A tryptophan lies amid a largely hydrophobic, mostly helical site on the retrovirus-related Pol polyprotein from transposon TNT 1-94. Phenylalanine, leucine, valine and cysteine side chains keep it company, interspersed with polar groups. Here a 69-residue minibinder is varied against this site. All structures and binding outcomes are computational estimates, and none has been measured.

Target sequence: MKVIFRFQDVVEILNNGVSELETNATEVQKTAYKDQRKKDGKTLFLIHQCVNSDVFEKIIEEETAKGAWEKLKNLYGGDEKLKKVKLQTLMKQYEMLQMKEDESIDAYFSRIVTLTNQKKACGESVTDLQKIEKVLRSLTLDFDYIVVTIEESKTLSKMKLEELQVSLEAHEMRLKQRNSEREKVAEQALQSRFSKKAGKEKSKQRKNLASDEVKQEH

Starting binder: SSFIAEFNLEVLREKGEEIAGLVFLILLNFLDLRDEDSDRLLTEVIQAIDEGDVEKMVEAIQEYIEKNQ

In silico complex, binder last:
Amino acid sequence: MKVIFRFQDVVEILNNGVSELETNATEVQKTAYKDQRKKDGKTLFLIHQCVNSDVFEKIIEEETAKGAWEKLKNLYGGDEKLKKVKLQTLMKQYEMLQMKEDESIDAYFSRIVTLTNQKKACGESVTDLQKIEKVLRSLTLDFDYIVVTIEESKTLSKMKLEELQVSLEAHEMRLKQRNSEREKVAEQALQSRFSKKAGKEKSKQRKNLASDEVKQEH
Amino acid sequence: SSFIAEFNLEVLREKGEEIAGLVFLILLNFLDLRDEDSDRLLTEVIQAIDEGDVEKMVEAIQEYIEKNQ
């Protein structure tokens, strides 16, 4: 089984630590405990890697990531109220966050998750609904149709962020295929016009490449 | 209280994307954000992480350390 290590795993382990395993634990609970122990060990290892020998010596006795972290906060910690002052910068960056023209859906969702994890670390949680609403208002114009469809056909408060990502990635794939097909059709139409100008007898009504494509409203 | 001066910059360059979240948490919790240089450092690191630019993050930390020694 591959254990994926992420920023939110660091936050969880540092805040909550590893839960105690009960005497009559189920197989699910044993697996969850082993997963937490692995994340704890990796988090502790990363803390040790980030600091030099002077700081390392002060925390080497701590056996858990949370223990080491709490020791660091006791020795070096700043004012918790000042973290709230920084939150204003994160809120501004979150409000300004928009999908870039050449950005994939996967890349954009990663940026949303990263920034909302930073806000959560400063004490402001962002719900899945809030993230979904942010995404829907900040995609590039290529997604306008599917955004309207999702808003009209779905109960957003019941939607998971991952469900939205899957839907948008599927639409992204269809957009890429459609654009490739349009480029192929345009190239073929230009070749046909050259053939007609070079002396072909039959005239056919031609589609204008720019203005005669099917106009659809959904 | 120069905990930031104790960062292992070589490790940060090597593992930067993997460890960027921890770096952010360290800076958030251990910088004195009343200080102008500290506030600028955290702002620059937030921007570097959003851009996925590990070298920008490390350069900001290194510049902060050099100025505040």

The tryptophan is target Trp69. The binder's first helix lays Leu25, Ile26, Asn29 and Phe30 against it, while the preceding loop runs along target Cys50 to Val55. Each candidate is made from and compared with the reference, the best design so far.

## Leu25 to Tyr

The binder with Leu25 to Tyr is a stronger predicted hit than the starting design. The leucine, in the first helix, touches target Phe7, Trp69 and Ala121. Tyrosine keeps these partners, reaches target Val11 and Leu14, and hydrogen bonds to Asn15. A ring tipped with a hydroxyl seems to suit a nonpolar patch with an amide at its edge, although contacts elsewhere also rearrange. This candidate becomes the reference.

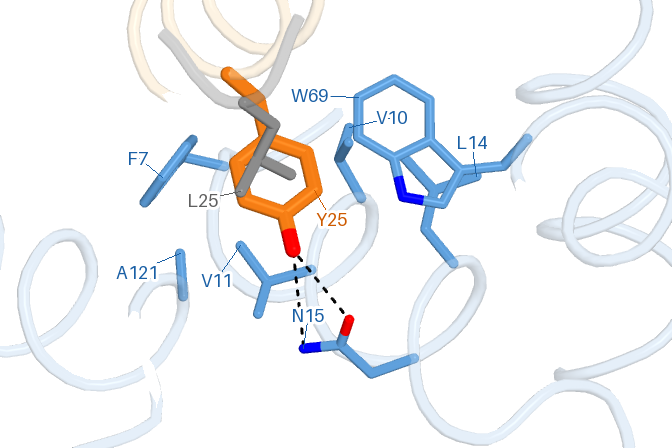
Binder Leu25 (gray) to Tyr (orange), with target residues in blue, including Phe7, Val11, Leu14, Asn15 and Trp69. These views use one predicted model apiece and draw its polar contacts as dashes; some don't hold up in repeat predictions, and the text doesn't count them.

## Leu22 to Asp

Consider Leu22 to Asp, which is predicted to worsen binding greatly. The leucine rests against target Leu46 and Ile47, and with aspartate no reliable bound arrangement emerges. The likely cost is stripping water from a charge and placing it among hydrocarbon side chains. Leucine stays.

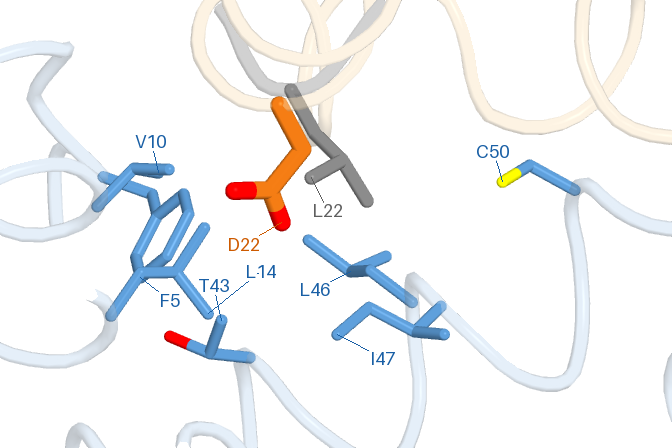
Leu22 to Asp, laid onto the earlier pose near target Val10, Leu46 and Ile47.

## Leu12 to Tyr

Built from the reference, the Leu12 to Tyr candidate is by far the weaker binder in the model. Leu12, early in the first helix, lies against target Cys50. The mutant cannot be placed with confidence, perhaps because the long, polar-tipped ring does not fit there, and it is dropped.

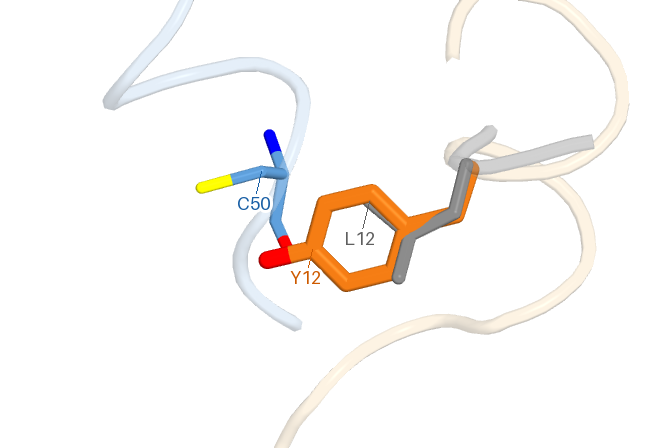
Leu12 to Tyr, superimposed on the earlier pose beside target Cys50.

## Glu18 to Val

There is reason to expect that Glu18 to Val makes binding weaker. Glutamate extends from the first helix to target Lys42 and Leu46, whereas valine only grazes Leu46. Binder Lys15 also loses target Phe45 and Gln49. Valine probably lacks both the reach and the charge to engage the target lysine, and Glu18 is retained.

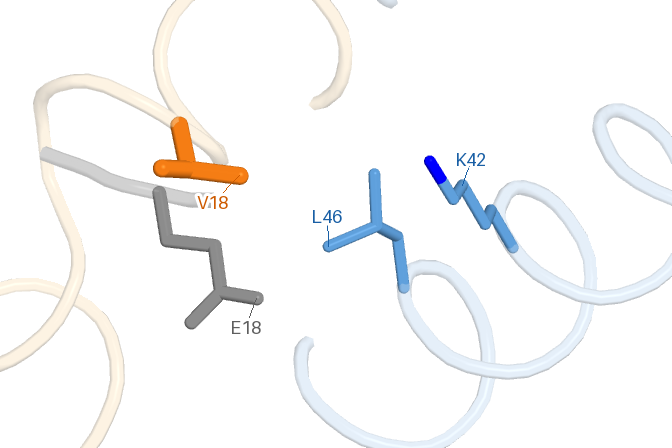
Glu18 to Val, with target Lys42 and Leu46.

## Phe3 to Met and Tyr25 to Leu

When it comes to Phe3 to Met with Tyr25 to Leu, predicted binding gets much worse. In the reference, Phe3 nestles among target Val51, Val55, Leu72 and Tyr76, and Tyr25 bonds to target Asn15. The double mutant has no dependable pose and is discarded. Restoring Leu25 undoes an earlier gain, and methionine may fill the ring's place poorly, but its effect is not isolated.

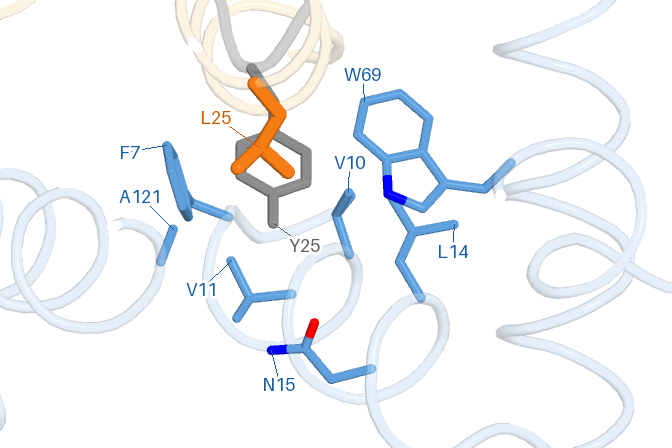
Tyr25 to Leu, among target Phe7, Leu14, Asn15 and Trp69.

## Phe24 to Leu

Computed binding improves after Phe24 to Leu. The phenylalanine touches target Phe7 and Gln118, and leucine keeps only Phe7. Nearby, binder Tyr25 gains target Val10, while binder Leu28 trades packing against target Lys86 and Cys122 for Phe7. The smaller side chain may let the first helix settle more comfortably. Leu24 is carried forward.

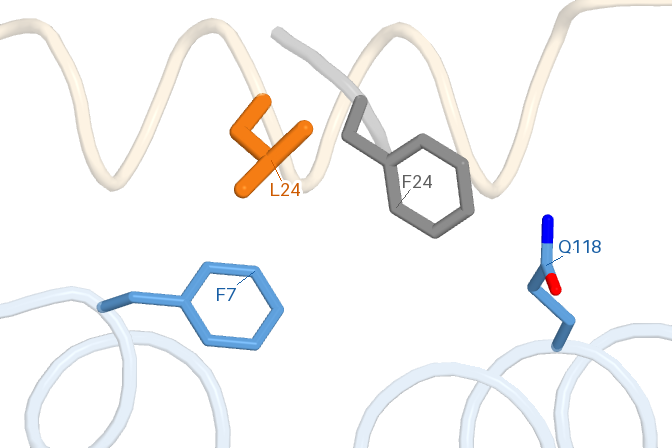
Phe24 to Leu, with target Phe7 and Gln118.

## Arg34 to Trp

The binder with Arg34 to Trp is a weaker predicted hit than the reference. From the loop after the first helix, arginine merely brushes target Leu82, Val85 and Thr89, and tryptophan brushes only Val85. Such faint contacts do not explain the loss. Arginine remains.

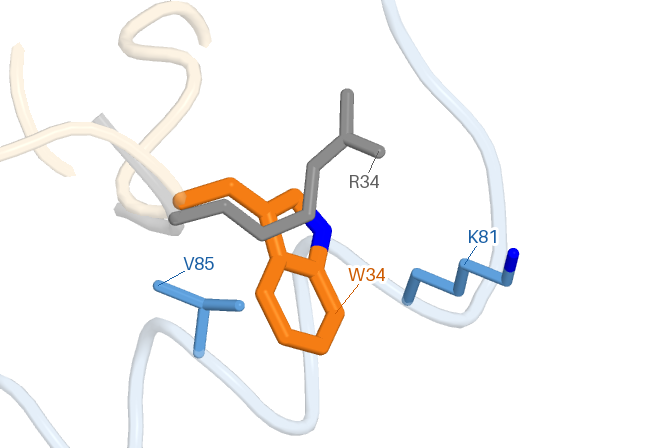
Arg34 to Trp near target Lys81 and Val85, with the old binder laid onto the new pose.

## Leu12 to Phe and Ile26 to Val

Consider Leu12 to Phe with Ile26 to Val, a pairing that worsens modelled binding. Each position keeps its target partner, Cys50 and Trp69 respectively, but the binder shifts and its Glu6 loses a backbone hydrogen bond to target Asn52. Either change in bulk could disturb the seating of the helix, and neither is kept.

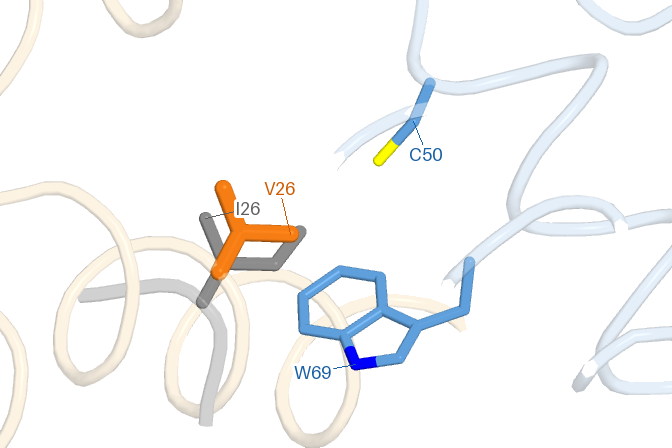
Ile26 to Val, with target Cys50 and Trp69.

## Leu31 to Trp

The Leu31 to Trp candidate is predicted to be a far weaker binder than the reference. This loop leucine makes a backbone hydrogen bond with target Lys86, and with tryptophan the complex has no convincing geometry. The bulky indole may crowd the loop, though a backbone contact says little about side-chain needs. The reference stands.

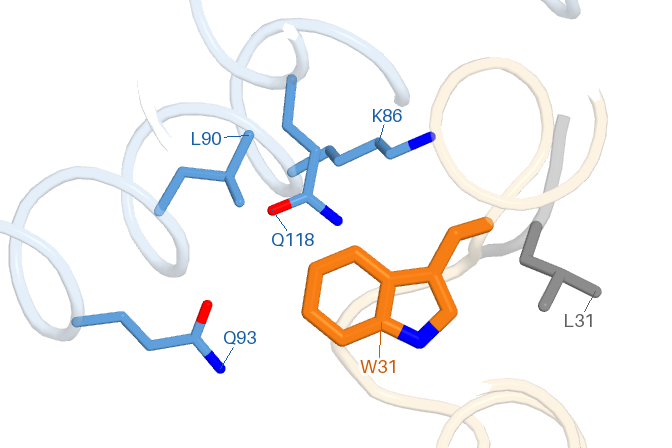
Leu31 to Trp, laid onto the earlier pose near target Lys86, Leu90, Gln93 and Gln118.

## Leu22 to Asn

There is reason to expect that Leu22 to Asn makes binding much weaker. Leucine now meets target Val10 as well as Leu46 and Ile47, and asparagine, like aspartate, leaves the pose uncertain. Since asparagine is neutral, polarity alone appears enough to upset this hydrophobic patch. The mutation is set aside.

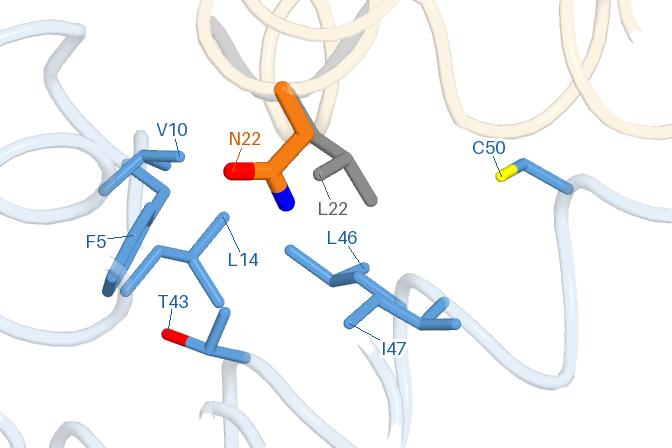
Leu22 to Asn, superimposed on the earlier pose among target Val10, Leu14, Leu46 and Ile47.

## Ile19 to Met

With Ile19 to Met, predicted binding gets better. Isoleucine touches target Leu46 and Cys50, and methionine adds Gln49, although binder Leu12 loses target Cys50. The longer, unbranched chain plausibly follows the surface of the target helix more closely. Met19 joins the reference.

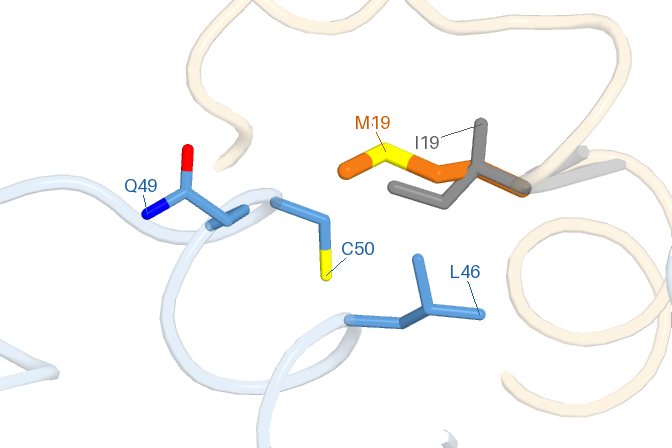
Ile19 to Met, with target Leu46, Gln49 and Cys50.

## Glu18 to Phe

Modelled binding deteriorates after Glu18 to Phe. The ring gives up glutamate's contact with target Lys42 and only skims Phe5 and Leu46. Small and large hydrophobic replacements both fall short, which suggests that the negative charge near the lysine matters. Glutamate stays.

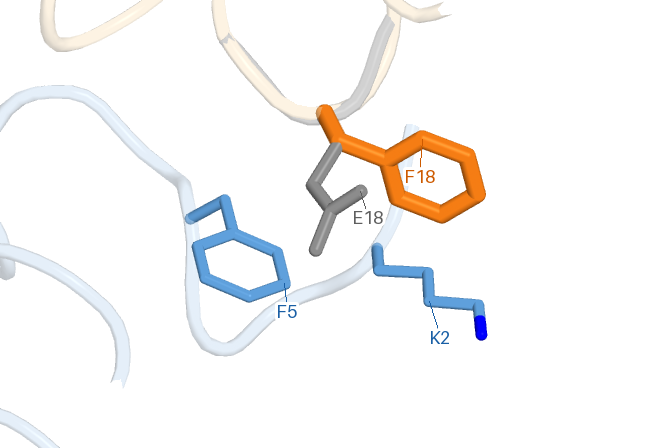
Glu18 to Phe near target Lys2 and Phe5, with the old binder laid onto the new pose.

## Leu22 to Val and Leu24 to His

The binder with Leu22 to Val and Leu24 to His is a stronger predicted hit than the reference. Valine retains target Val10, Leu46 and Ile47, histidine retains target Phe7, and binder Leu12 returns to target Cys50. A subtle improvement in fit is possible, but the contacts cannot assign the gain to either mutation. Both are carried forward.

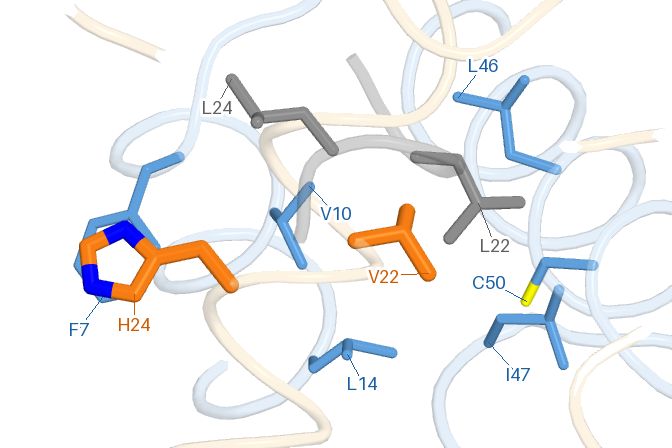
Leu22 to Val and Leu24 to His, with target Phe7, Val10, Leu46 and Ile47.

## Lys15 to His and Glu17 to Val

Consider Lys15 to His and Glu17 to Val, which together are predicted to worsen binding. Lysine's glancing touch on target Gln49 disappears, and position 17 has no lasting target partner in either form. Their helix neighbour Glu18, however, loses target Lys42 and Leu46, so the harm may be indirect. Neither mutation is adopted.

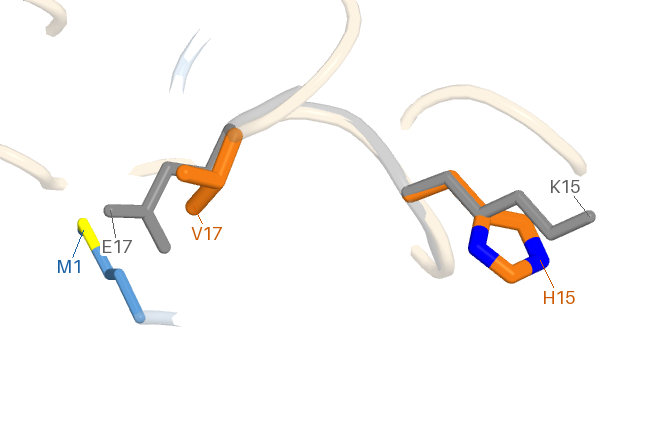
Lys15 to His and Glu17 to Val, with target Met1 and the old binder laid onto the new pose.

## His24 to Tyr

Made from the reference, the His24 to Tyr candidate is computed to be the weaker binder. Both rings lean on target Phe7. Binder Val22 gains target Cys50, but binder Glu18 loses its salt bridge to target Lys42. As with phenylalanine, a large ring here may seat the helix less well. Histidine is kept.

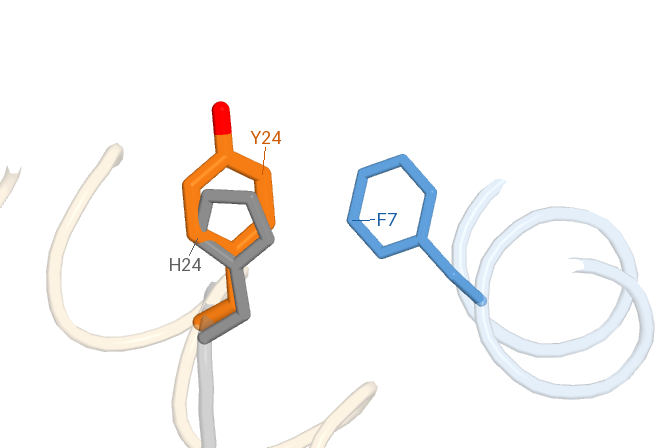
His24 to Tyr, beside target Phe7.

## Phe3 to Asn

There is reason to expect that Phe3 to Asn makes binding far weaker. The ring's packing against target Val51, Val55, Leu72 and Tyr76 gives way to a backbone hydrogen bond with Asn52. The binder shifts, its Ile4 moves onto target Asn52, Val55 and Tyr76, and its Glu6 and Asn8 lose their backbone pairing with the target. Phe3 appears to hold the loop in register, and it stays.

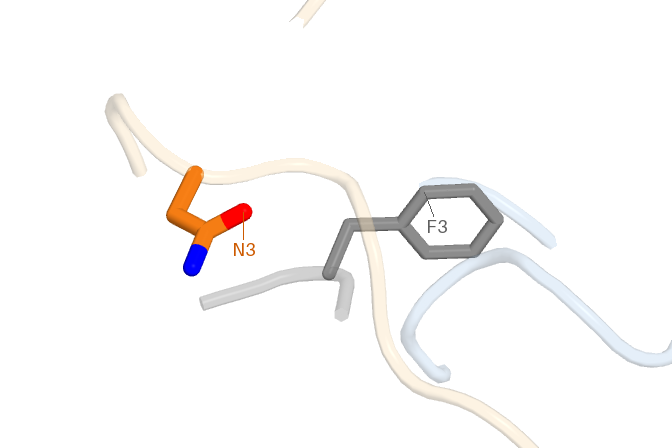
Phe3 to Asn, with the old binder laid onto the new pose and no target residue near enough to draw.

## Ile26 to Tyr

When it comes to Ile26 to Tyr, predicted binding gets worse. Isoleucine touches only target Trp69, while tyrosine adds Ile47, Cys50 and Leu72 and hydrogen bonds to the Ile47 backbone. The richer contacts do not account for the result, though crowding or the cost of burying a hydroxyl might. Isoleucine is retained.

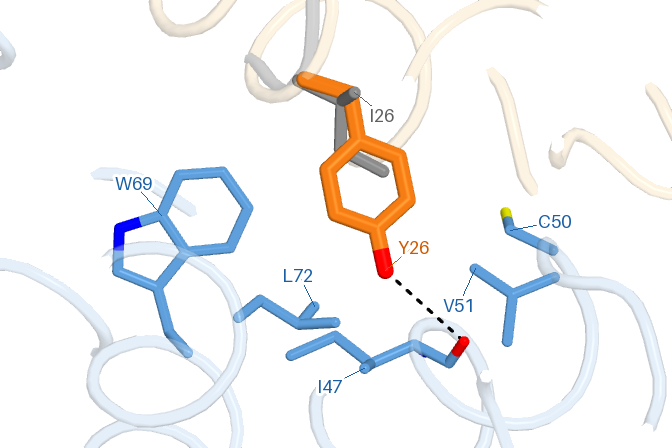
Ile26 to Tyr among target Ile47, Cys50, Trp69 and Leu72, with the old binder laid onto the new pose.

## Glu6 to Leu and Glu18 to Val

Computed binding deteriorates sharply after Glu6 to Leu with Glu18 to Val. Leu6 keeps the backbone pairing with target Asn52 and the contact with Val55, but lacks glutamate's additional hydrogen bond to Asn52. Val18 forfeits the salt bridge to target Lys42. Binder Phe3 and Phe30 also lose target Leu72 and Tyr76, respectively. Val18 alone is less damaging in an earlier reference, so both mutations may contribute. Neither is kept.

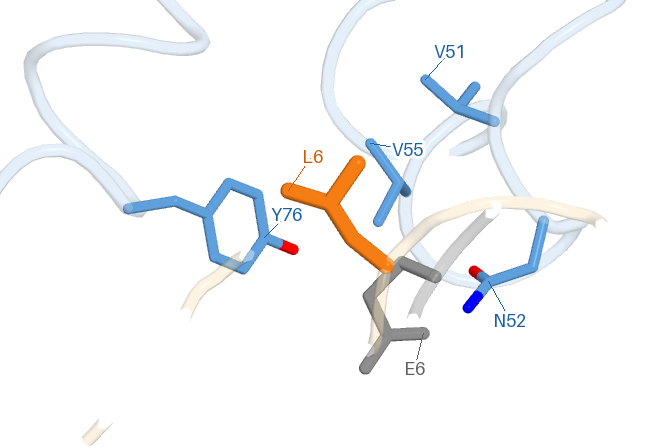
Glu6 to Leu, with target Val51, Asn52, Val55 and Tyr76.

## What the target asks of a binder

The best design overall comes from the candidate pairing Leu22 to Val with Leu24 to His. It differs from the start by Met19, Val22, His24 and Tyr25, and is predicted to bind far better, with a confidently modelled interface.

Final binder: SSFIAEFNLEVLREKGEEMAGVVHYILLNFLDLRDEDSDRLLTEVIQAIDEGDVEKMVEAIQEYIEKNQ

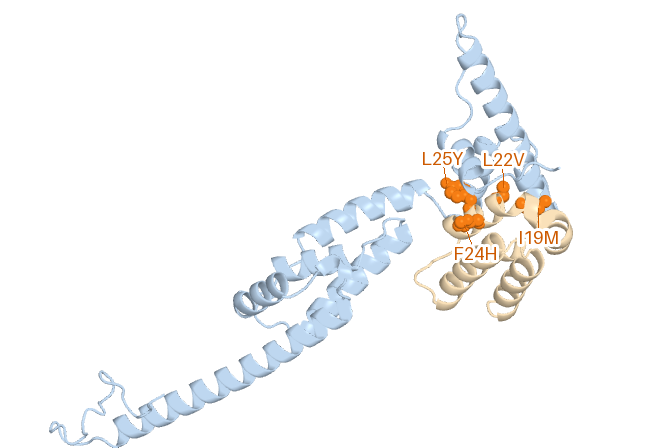
The final complex, with the target pale blue, the binder pale orange and side chains that differ from the start as orange spheres.

The predictions favor a helix with a closely fitted hydrophobic face. Binder Tyr25, Ile26, Asn29 and Phe30 gather around target Trp69, with the tyrosine also spanning target Phe7 to Leu14 and bonding to Asn15. Position 22 calls for an aliphatic side chain against target Val10, Leu46 and Ile47, and position 19 suits a flexible methionine beside target Gln49 and Cys50. At position 24, leucine or histidine is preferred to a large ring against target Phe7.

They also favor glutamate at binder position 18, opposite target Lys42, and an anchored loop, with binder Phe3 in its hydrophobic pocket and binder Glu6 and Asn8 paired to the backbone of target Asn52 and Cys50. They weigh against polar residues at binder positions 3 and 22, hydrophobic ones at 18, and large aromatic rings at 12, 26, 31 and 34.